Researcher: The target is a bacterial nucleotidyltransferase domain-containing protein: MKTCIVPLFTELISIAMKTVGLAEPLRDALAPLAAKITAAFAYGSVAKRSDTAISNIDLMVISDSVIYADVYAALEPVSSRLGRTVNPTVYRRQQLARRVKKGAAFTTRVLQQPKIWLIGSEDVLPA

The starting design is a 92-residue minibinder: NERKKILEKMKEVFKDLKKLLENPDNPRETRAKIYERLSDAQDEVEDGDDLFEYMDDVEVVIHGAMRDGDVDKVKKIIEQAIDDIDAEIAAQ

Structure prediction before any mutation:
């Protein structure tokens, strides 16, 4: 009774706390740009639940108008507050689609990983 | 030939990156310029899946070094990339 439910419930709470603990501050940091961002998600060790308190936070941002410099600047305050480096990768929609079509290793690996969605959803990613 | 023309363009990309690192007035701005130059350059590699993959691999390693703040490593990677490209041109 309590034994079966407690381990599963504890694991689900741990996942939710890790996910919620990073998603909201990151989403808030991107909010001024959100109308111009098609999709944004965390990936890598954070999304796989294999990160430590000092692990980098890897983000992918998809936008036809927001550039890397804008995203990097928006993320600096939250990076400082969290004590963790936030590393964005920024692609335009056509850039992402072209790299997926050509089989770029990095892009393919990222799109196949678990994601913590900040803006948008899987529906906007190329097949 | 077309392969050699692509290699020369790739070499120019890395020479531009080297120049960006010689006058880094603002580390944040320099990082953004390097990122944008590499991203645009890879999209321009039309011929040879191996050259596209090489650019992808180098981009990943440079981004990792920039993430670590290791400017000396970024310089070494760029210099190695130029040497690799020169060797490939010579093999044409």
């Amino acid at each position: 009774m309590k034994t079966c439910i407690v381990p599963l419930f504890t694991e689900l709470i741990s996942i939710a706390m890790k996910t919620v603990g990073l998603a909201e501050p990151l989403r808030d940091a991107l909010a001024p740009l959100a109308a111009k961002i098609t999709a944004a998600f965390a990936y890598g060790s954070v999304a796989k639940r294999s990160d430590t308190a000092i692990s980098n936070i890897d983000l992918m941002v998809i936008s036809d108008s927001v550039i890397y410099a804008d995203v990097y600047a928006a993320l600096e305050p939250v990076s400082s507050r969290l004590g963790r480096t936030v590393n964005p990768t920024v692609y335009r929609r056509q850039q992402l689609a072209r790299r997926v079509k050509k089989g770029a290793a990095f892009t393919t690996r990222v799109l196949q990983q678990p994601k913590i969605w900040l803006i948008g959803s899987e529906d906007v990613l190329p097949a | 030939n077309e392969r050699k023309k692509i290699l020369e363009k790739m070499k120019e990309v890395f020479k531009d990156l080297k120049k960006l690192l010689e006058n880094p007035d603002n580390p944040r701005e320099t990082r953004a310029k390097i990122y944008e130059r590499l991203s645009d350059a890879q999209d321009e590699v039309e011929d040879g899946d191996d050259l596209f993959e090489y650019m992808d691999d180098v981009e990943v390693v440079i981004h990792g070094a920039m993430r670590d703040g290791d400017v000396d490593k970024v310089k070494k990677i760029i210099e190695q990339a130029i040497d690799d490209i020169d060797a490939e041109i010579a093999a044409q």

How does it sit?

Modeller: All structures and outcomes here are computed, not measured. Binder helix 2 lies across the target's Y68, A69 and Y72, then presents acidic side chains to its R92, R98 and R99. Helix 3 reaches target N87, R99, K102 and F106. Each candidate is compared with the template, the best design so far, and all mutations are in the binder.

Researcher: What happens with F52→K and R67→K?

Modeller: Predicted binding is reduced. In the template, F52 rests against target K102 and R67 against target N87. The candidate has no reliable pose. Lysine at 52 might repel K102, but the two effects cannot be separated.

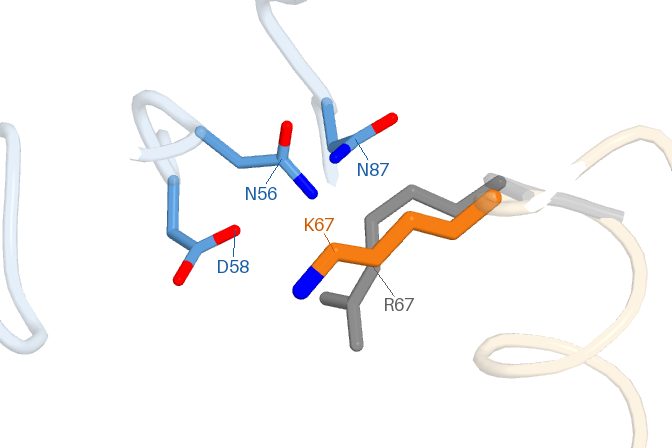
R67→K overlaid on the template's pose, with the old side chain gray, the new one orange, and target N56, D58 and N87 blue. These views use one predicted model apiece and draw its polar contacts as dashes; a bond that most other predictions lack is treated as absent in the text.

Researcher: And D40→W?

Modeller: It is expected to hurt. D40 forms a salt bridge with target R92, which neutral tryptophan cannot replace. That may be why the binder's placement becomes uncertain.

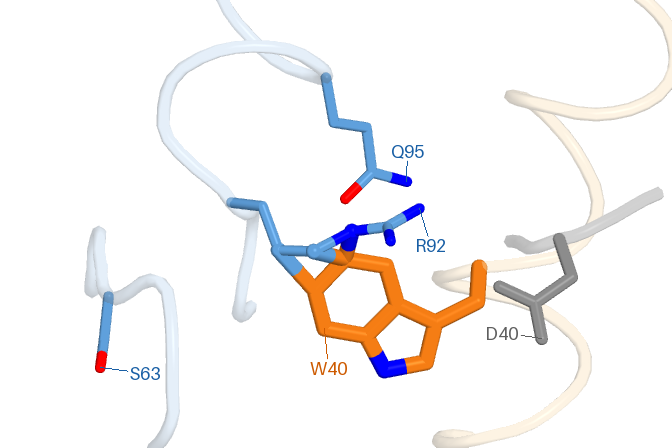
D40→W beside target S63, R92 and Q95.

Researcher: What about D83→A, in helix 4?

Modeller: It is computed to be unfavorable. No dependable pose emerges, yet D83 has no lasting target contact, so the interface does not explain this.

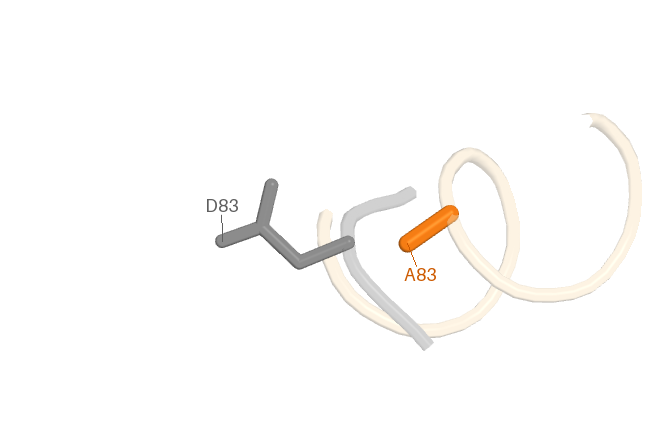
D83→A, with no target residue close enough to show.

Researcher: How does E36→P fare?

Modeller: Predicted binding is reduced. E36 only grazes target I67, Y68 and A69, and the candidate cannot be placed reliably. Proline lacks a backbone amide hydrogen and may distort helix 2.

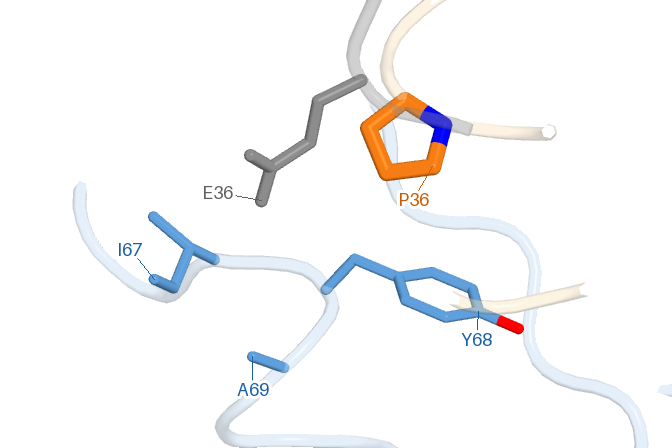
E36→P near target I67, Y68 and A69.

Researcher: What of R28→K, S39→N and Q42→S together?

Modeller: They are expected to help, and all enter the template. K28 keeps arginine's packing on target Y72 and E76 and its salt bridge to E76. N39 still hydrogen-bonds to target Q95, while its backbone bond moves from target R99 to Q95. S42 gives up glutamine's bond to R99, and binder E36 gains one to the backbone of target Y68. No single mutation can take the credit.

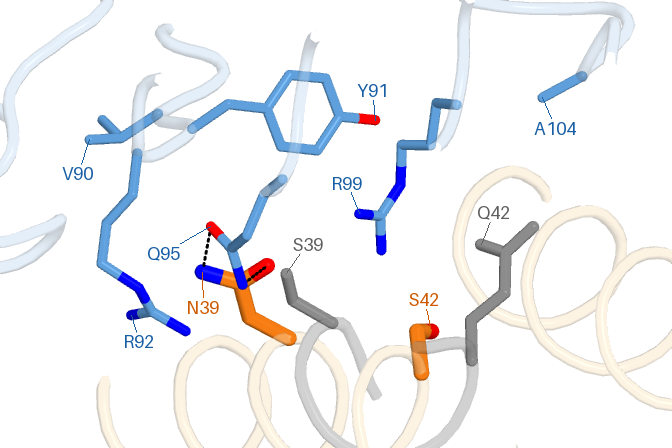
S39→N and Q42→S near target V90, R92, Q95 and R99.

Researcher: And Y35→M?

Modeller: Predicted binding is improved, so M35 is kept. It loses tyrosine's hydrogen bond to the backbone of target V90 but still lies against target Y68. Binder R31 gains a bond to target N87 and binder A32 settles against target Y68 and Y72, though some other contacts go. Flexible methionine may let the helix seat better.

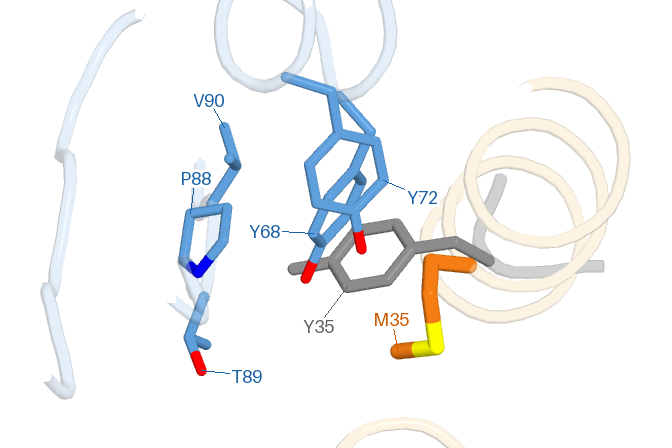
Y35→M among target Y68, Y72, T89 and V90.

Researcher: What does V60→Y do in helix 3?

Modeller: It is expected to hurt badly. V60 sits against target F106, and with tyrosine there is no trustworthy pose. The larger ring probably does not fit.

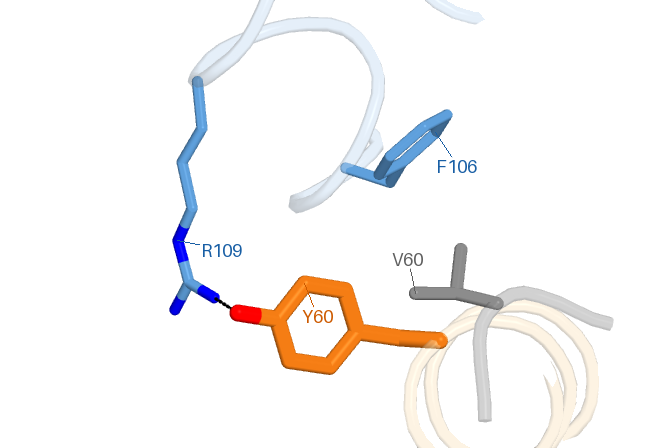
V60→Y beside target F106 and R109.

Researcher: How about R31→L with N39→K?

Modeller: The pair is computed to be unfavorable. L31 loses arginine's hydrogen bonds to target Y72 and N87. K39 trades bonds to target V90 and Q95 for packing, and brings a positive charge near target R99. Either mutation could be responsible.

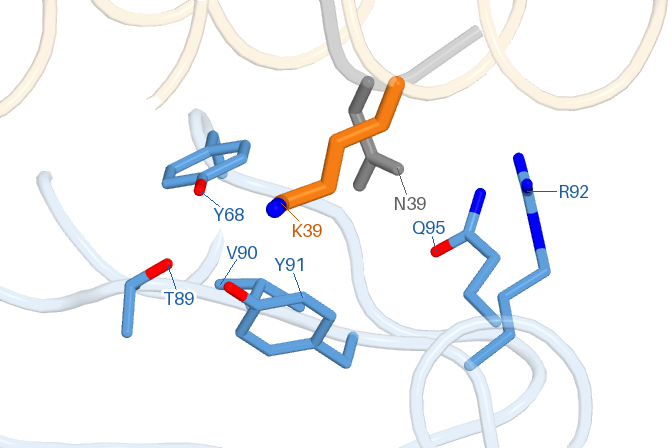
N39→K near target Y68, V90, Y91 and Q95.

Researcher: And K28→L?

Modeller: Predicted binding is improved, and L28 joins the template. The salt bridge to target E76 goes, but leucine contacts both E76 and target Y72, suggesting that nonpolar coverage of the ring matters more here than charge. Binder E36 also gains a salt bridge to target R92, and binder H63 gains contacts with target N87 and T89.

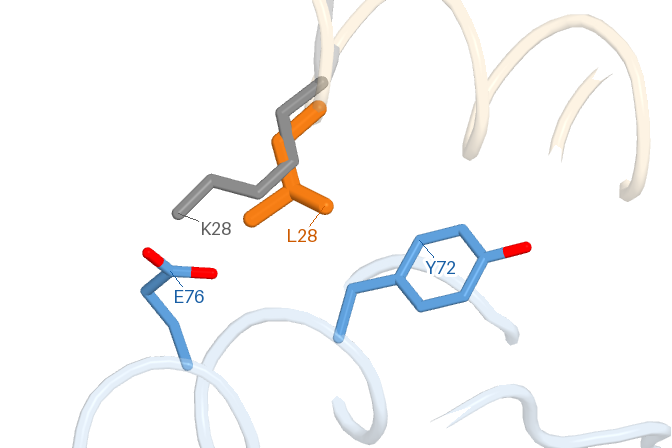
K28→L beside target Y72 and E76.

Researcher: What comes of R31→Y with E46→Q?

Modeller: They are expected to hurt. Y31 still leans on target Y72 but lacks arginine's hydrogen bonds to it and to target N87. Loop position 46 only brushes target R98 either way, so 31 is the likelier cause, though it is not isolated.

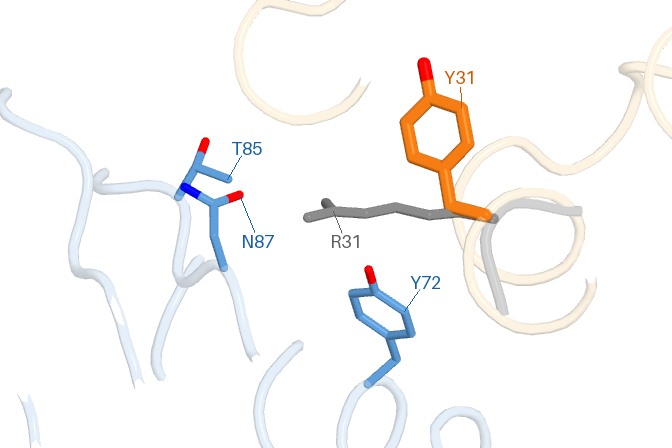
R31→Y near target Y72, T85 and N87.

Researcher: And A32→K with V45→A?

Modeller: Predicted binding is sharply reduced. A32 nestles against target Y68, A69 and Y72, while V45 bonds to target R98 through its backbone. Lysine may crowd the alanine's site, but there is no reliable pose to confirm it.

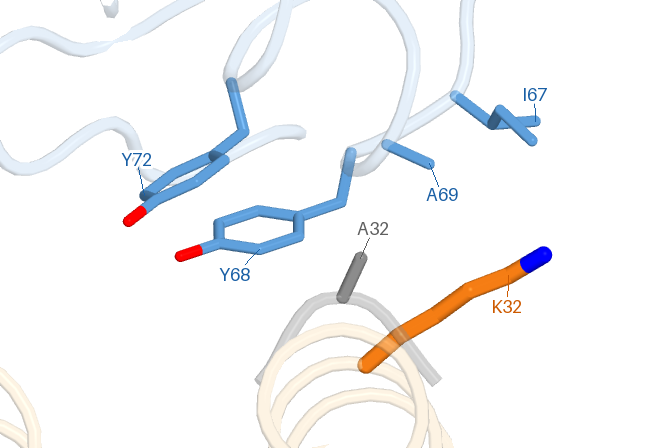
A32→K among target I67, Y68, A69 and Y72.

Researcher: What about S42→A, D43→H and D56→Y?

Modeller: The set is computed to be strongly unfavorable. It removes the side chains through which S42 hydrogen-bonds to target R99, D43 pairs with target R92, and D56 pairs with R99. The pose becomes uncertain, plausibly because this basic patch loses its polar partners.

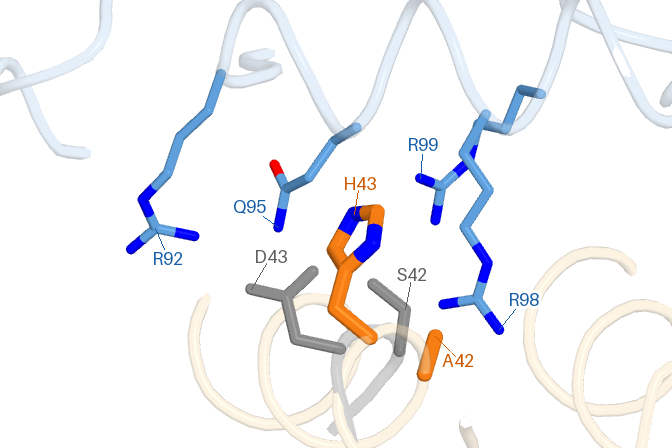
D43→H and S42→A overlaid on the template's pose, with target R92, Q95, R98 and R99.

Researcher: And R31→E alone?

Modeller: It is expected to hurt greatly. R31 lies along target Y72 and hydrogen-bonds to it and target N87. Shorter, negative glutamate cannot donate such bonds, which may explain why no convincing pose remains.

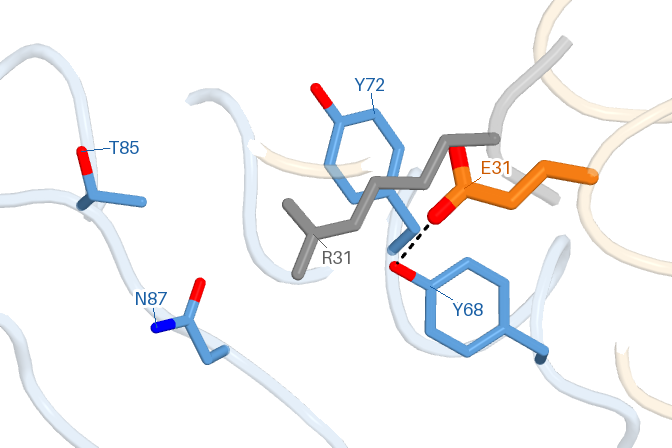
R31→E near target Y68, Y72, T85 and N87.

Researcher: How do E36→D and F52→W fare?

Modeller: They are computed to be favorable, and both carry forward. D36 gives up the salt bridge to target R92 but hydrogen-bonds to the backbone of target A69 as well as Y68. A short carboxylate suits the exposed amides at the start of a helix. W52 keeps phenylalanine's packing on target R98, R99 and K102, and binder E46 gains a salt bridge to R98. Each mutation's share is unknown.

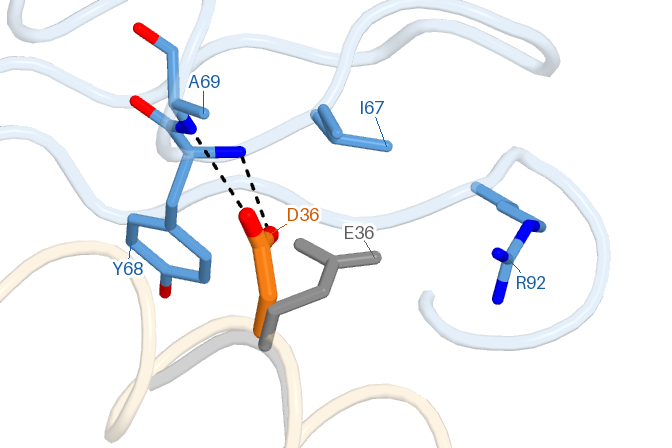
E36→D beside target I67, Y68, A69 and R92.

Researcher: What of H63→R with M66→I?

Modeller: Predicted binding is essentially unchanged, so the template stays. R63 swaps histidine's bond to the backbone of target P88 for bonds to target Y68 and T89, and I66 merely skims target Y72. Binder R31 loses its bonds to target Y72 and N87, perhaps cancelling any gain.

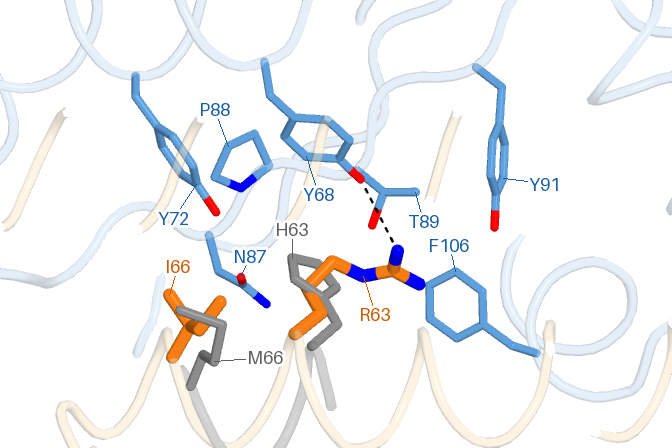
H63→R and M66→I near target Y68, Y72, P88 and T89.

Researcher: And A32→V?

Modeller: Predicted binding is greatly reduced. Valine adds target Y68 to alanine's contacts with A69 and Y72, but binder R31 loses its hold on Y72 and binder L28 leaves target E76. The branched side chain seems to displace its neighbours.

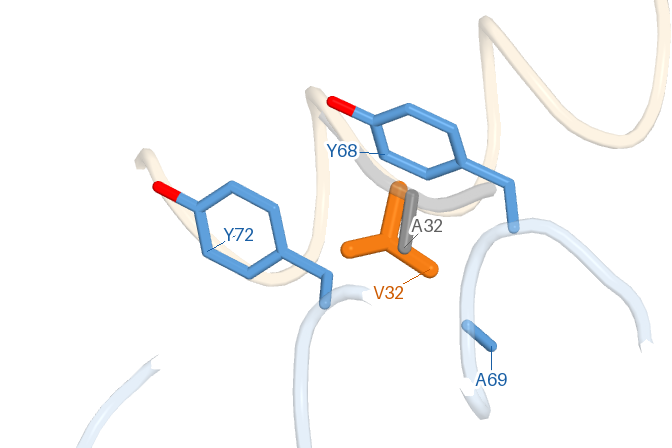
A32→V beside target Y68, A69 and Y72.

Researcher: What if N26→D accompanies A32→V?

Modeller: That is computed to be strongly unfavorable. Loop position 26 has no stable target contact before or after, and binder L28 and R31 lose the same contacts as with valine alone.

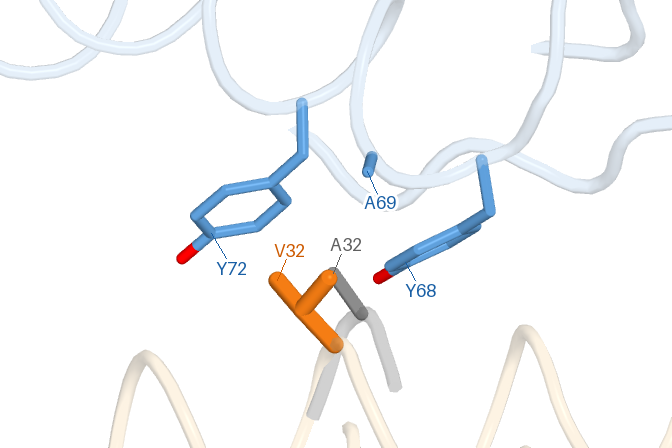
A32→V with target Y68, A69 and Y72.

Researcher: And A32→V with E53→L and H63→R?

Modeller: They are expected to hurt severely. L53 gains packing on target K102 and A104, but R63 loses histidine's bond to target P88 and hardly reaches target T89. Binder R31 again parts from target Y72, as it does with V32 alone.

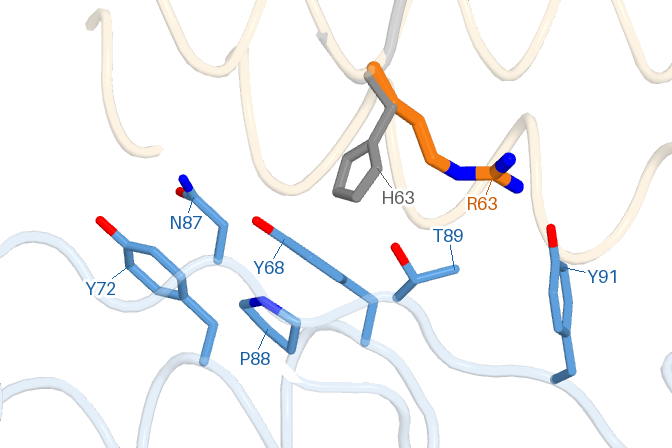
H63→R near target N87, P88, T89 and Y91.

Researcher: How about L28→K, A32→V and M66→I?

Modeller: Predicted binding is reduced by a wide margin. K28 restores the salt bridge to target E76 but leaves target Y72, and I66 makes no lasting contact. Binder R31 gains a bond to target Y68 but loses the one to Y72, a loss shared by every candidate with V32.

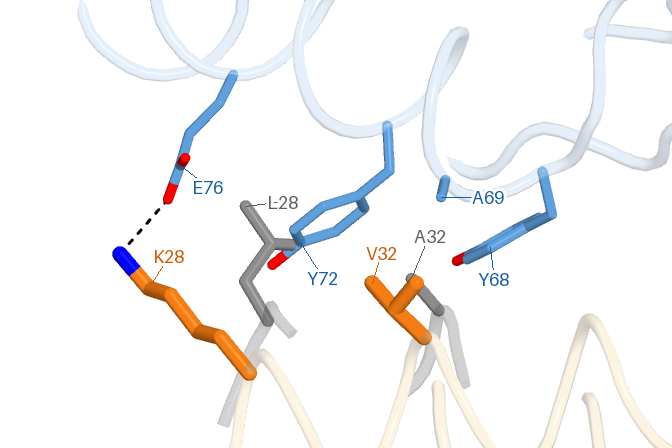
A32→V and L28→K beside target Y68, A69, Y72 and E76.

Researcher: Which design is best overall?

Modeller: The template carrying R28→L, Y35→M, E36→D, S39→N, Q42→S and F52→W. Its predicted binding is greatly improved over the start, and its interface is modelled with confidence.

Its sequence is: NERKKILEKMKEVFKDLKKLLENPDNPLETRAKIMDRLNDASDEVEDGDDLWEYMDDVEVVIHGAMRDGDVDKVKKIIEQAIDDIDAEIAAQ

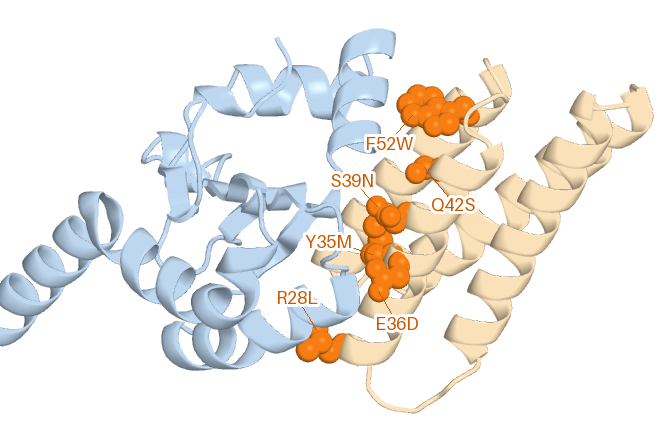
The final complex, with the target pale blue, the binder pale orange and side chains that differ from the start as orange spheres.

Researcher: So what does this target want from a binder?

Modeller: Around target Y68, A69 and Y72, the predictions favor a closely seated helix: nonpolar leucine at binder position 28, hydrogen-bonding arginine at 31, tiny alanine at 32 and flexible methionine at 35. Short polar D36 and N39 bond to the target's backbone, though each arrives alongside other mutations.

Facing target R92, R98 and R99, the favored design has acids at 40, 43, 46, 56 and 59 and an aromatic ring at 52. Compact valine at 60 meets target F106.

The predictions disfavor bulk at 32 or 60, charge reversal at 31, proline at 36 and removing the acids around the basic patch, notably D40. Added contacts are not expected to help when they cost binder R31 its grip on target Y72.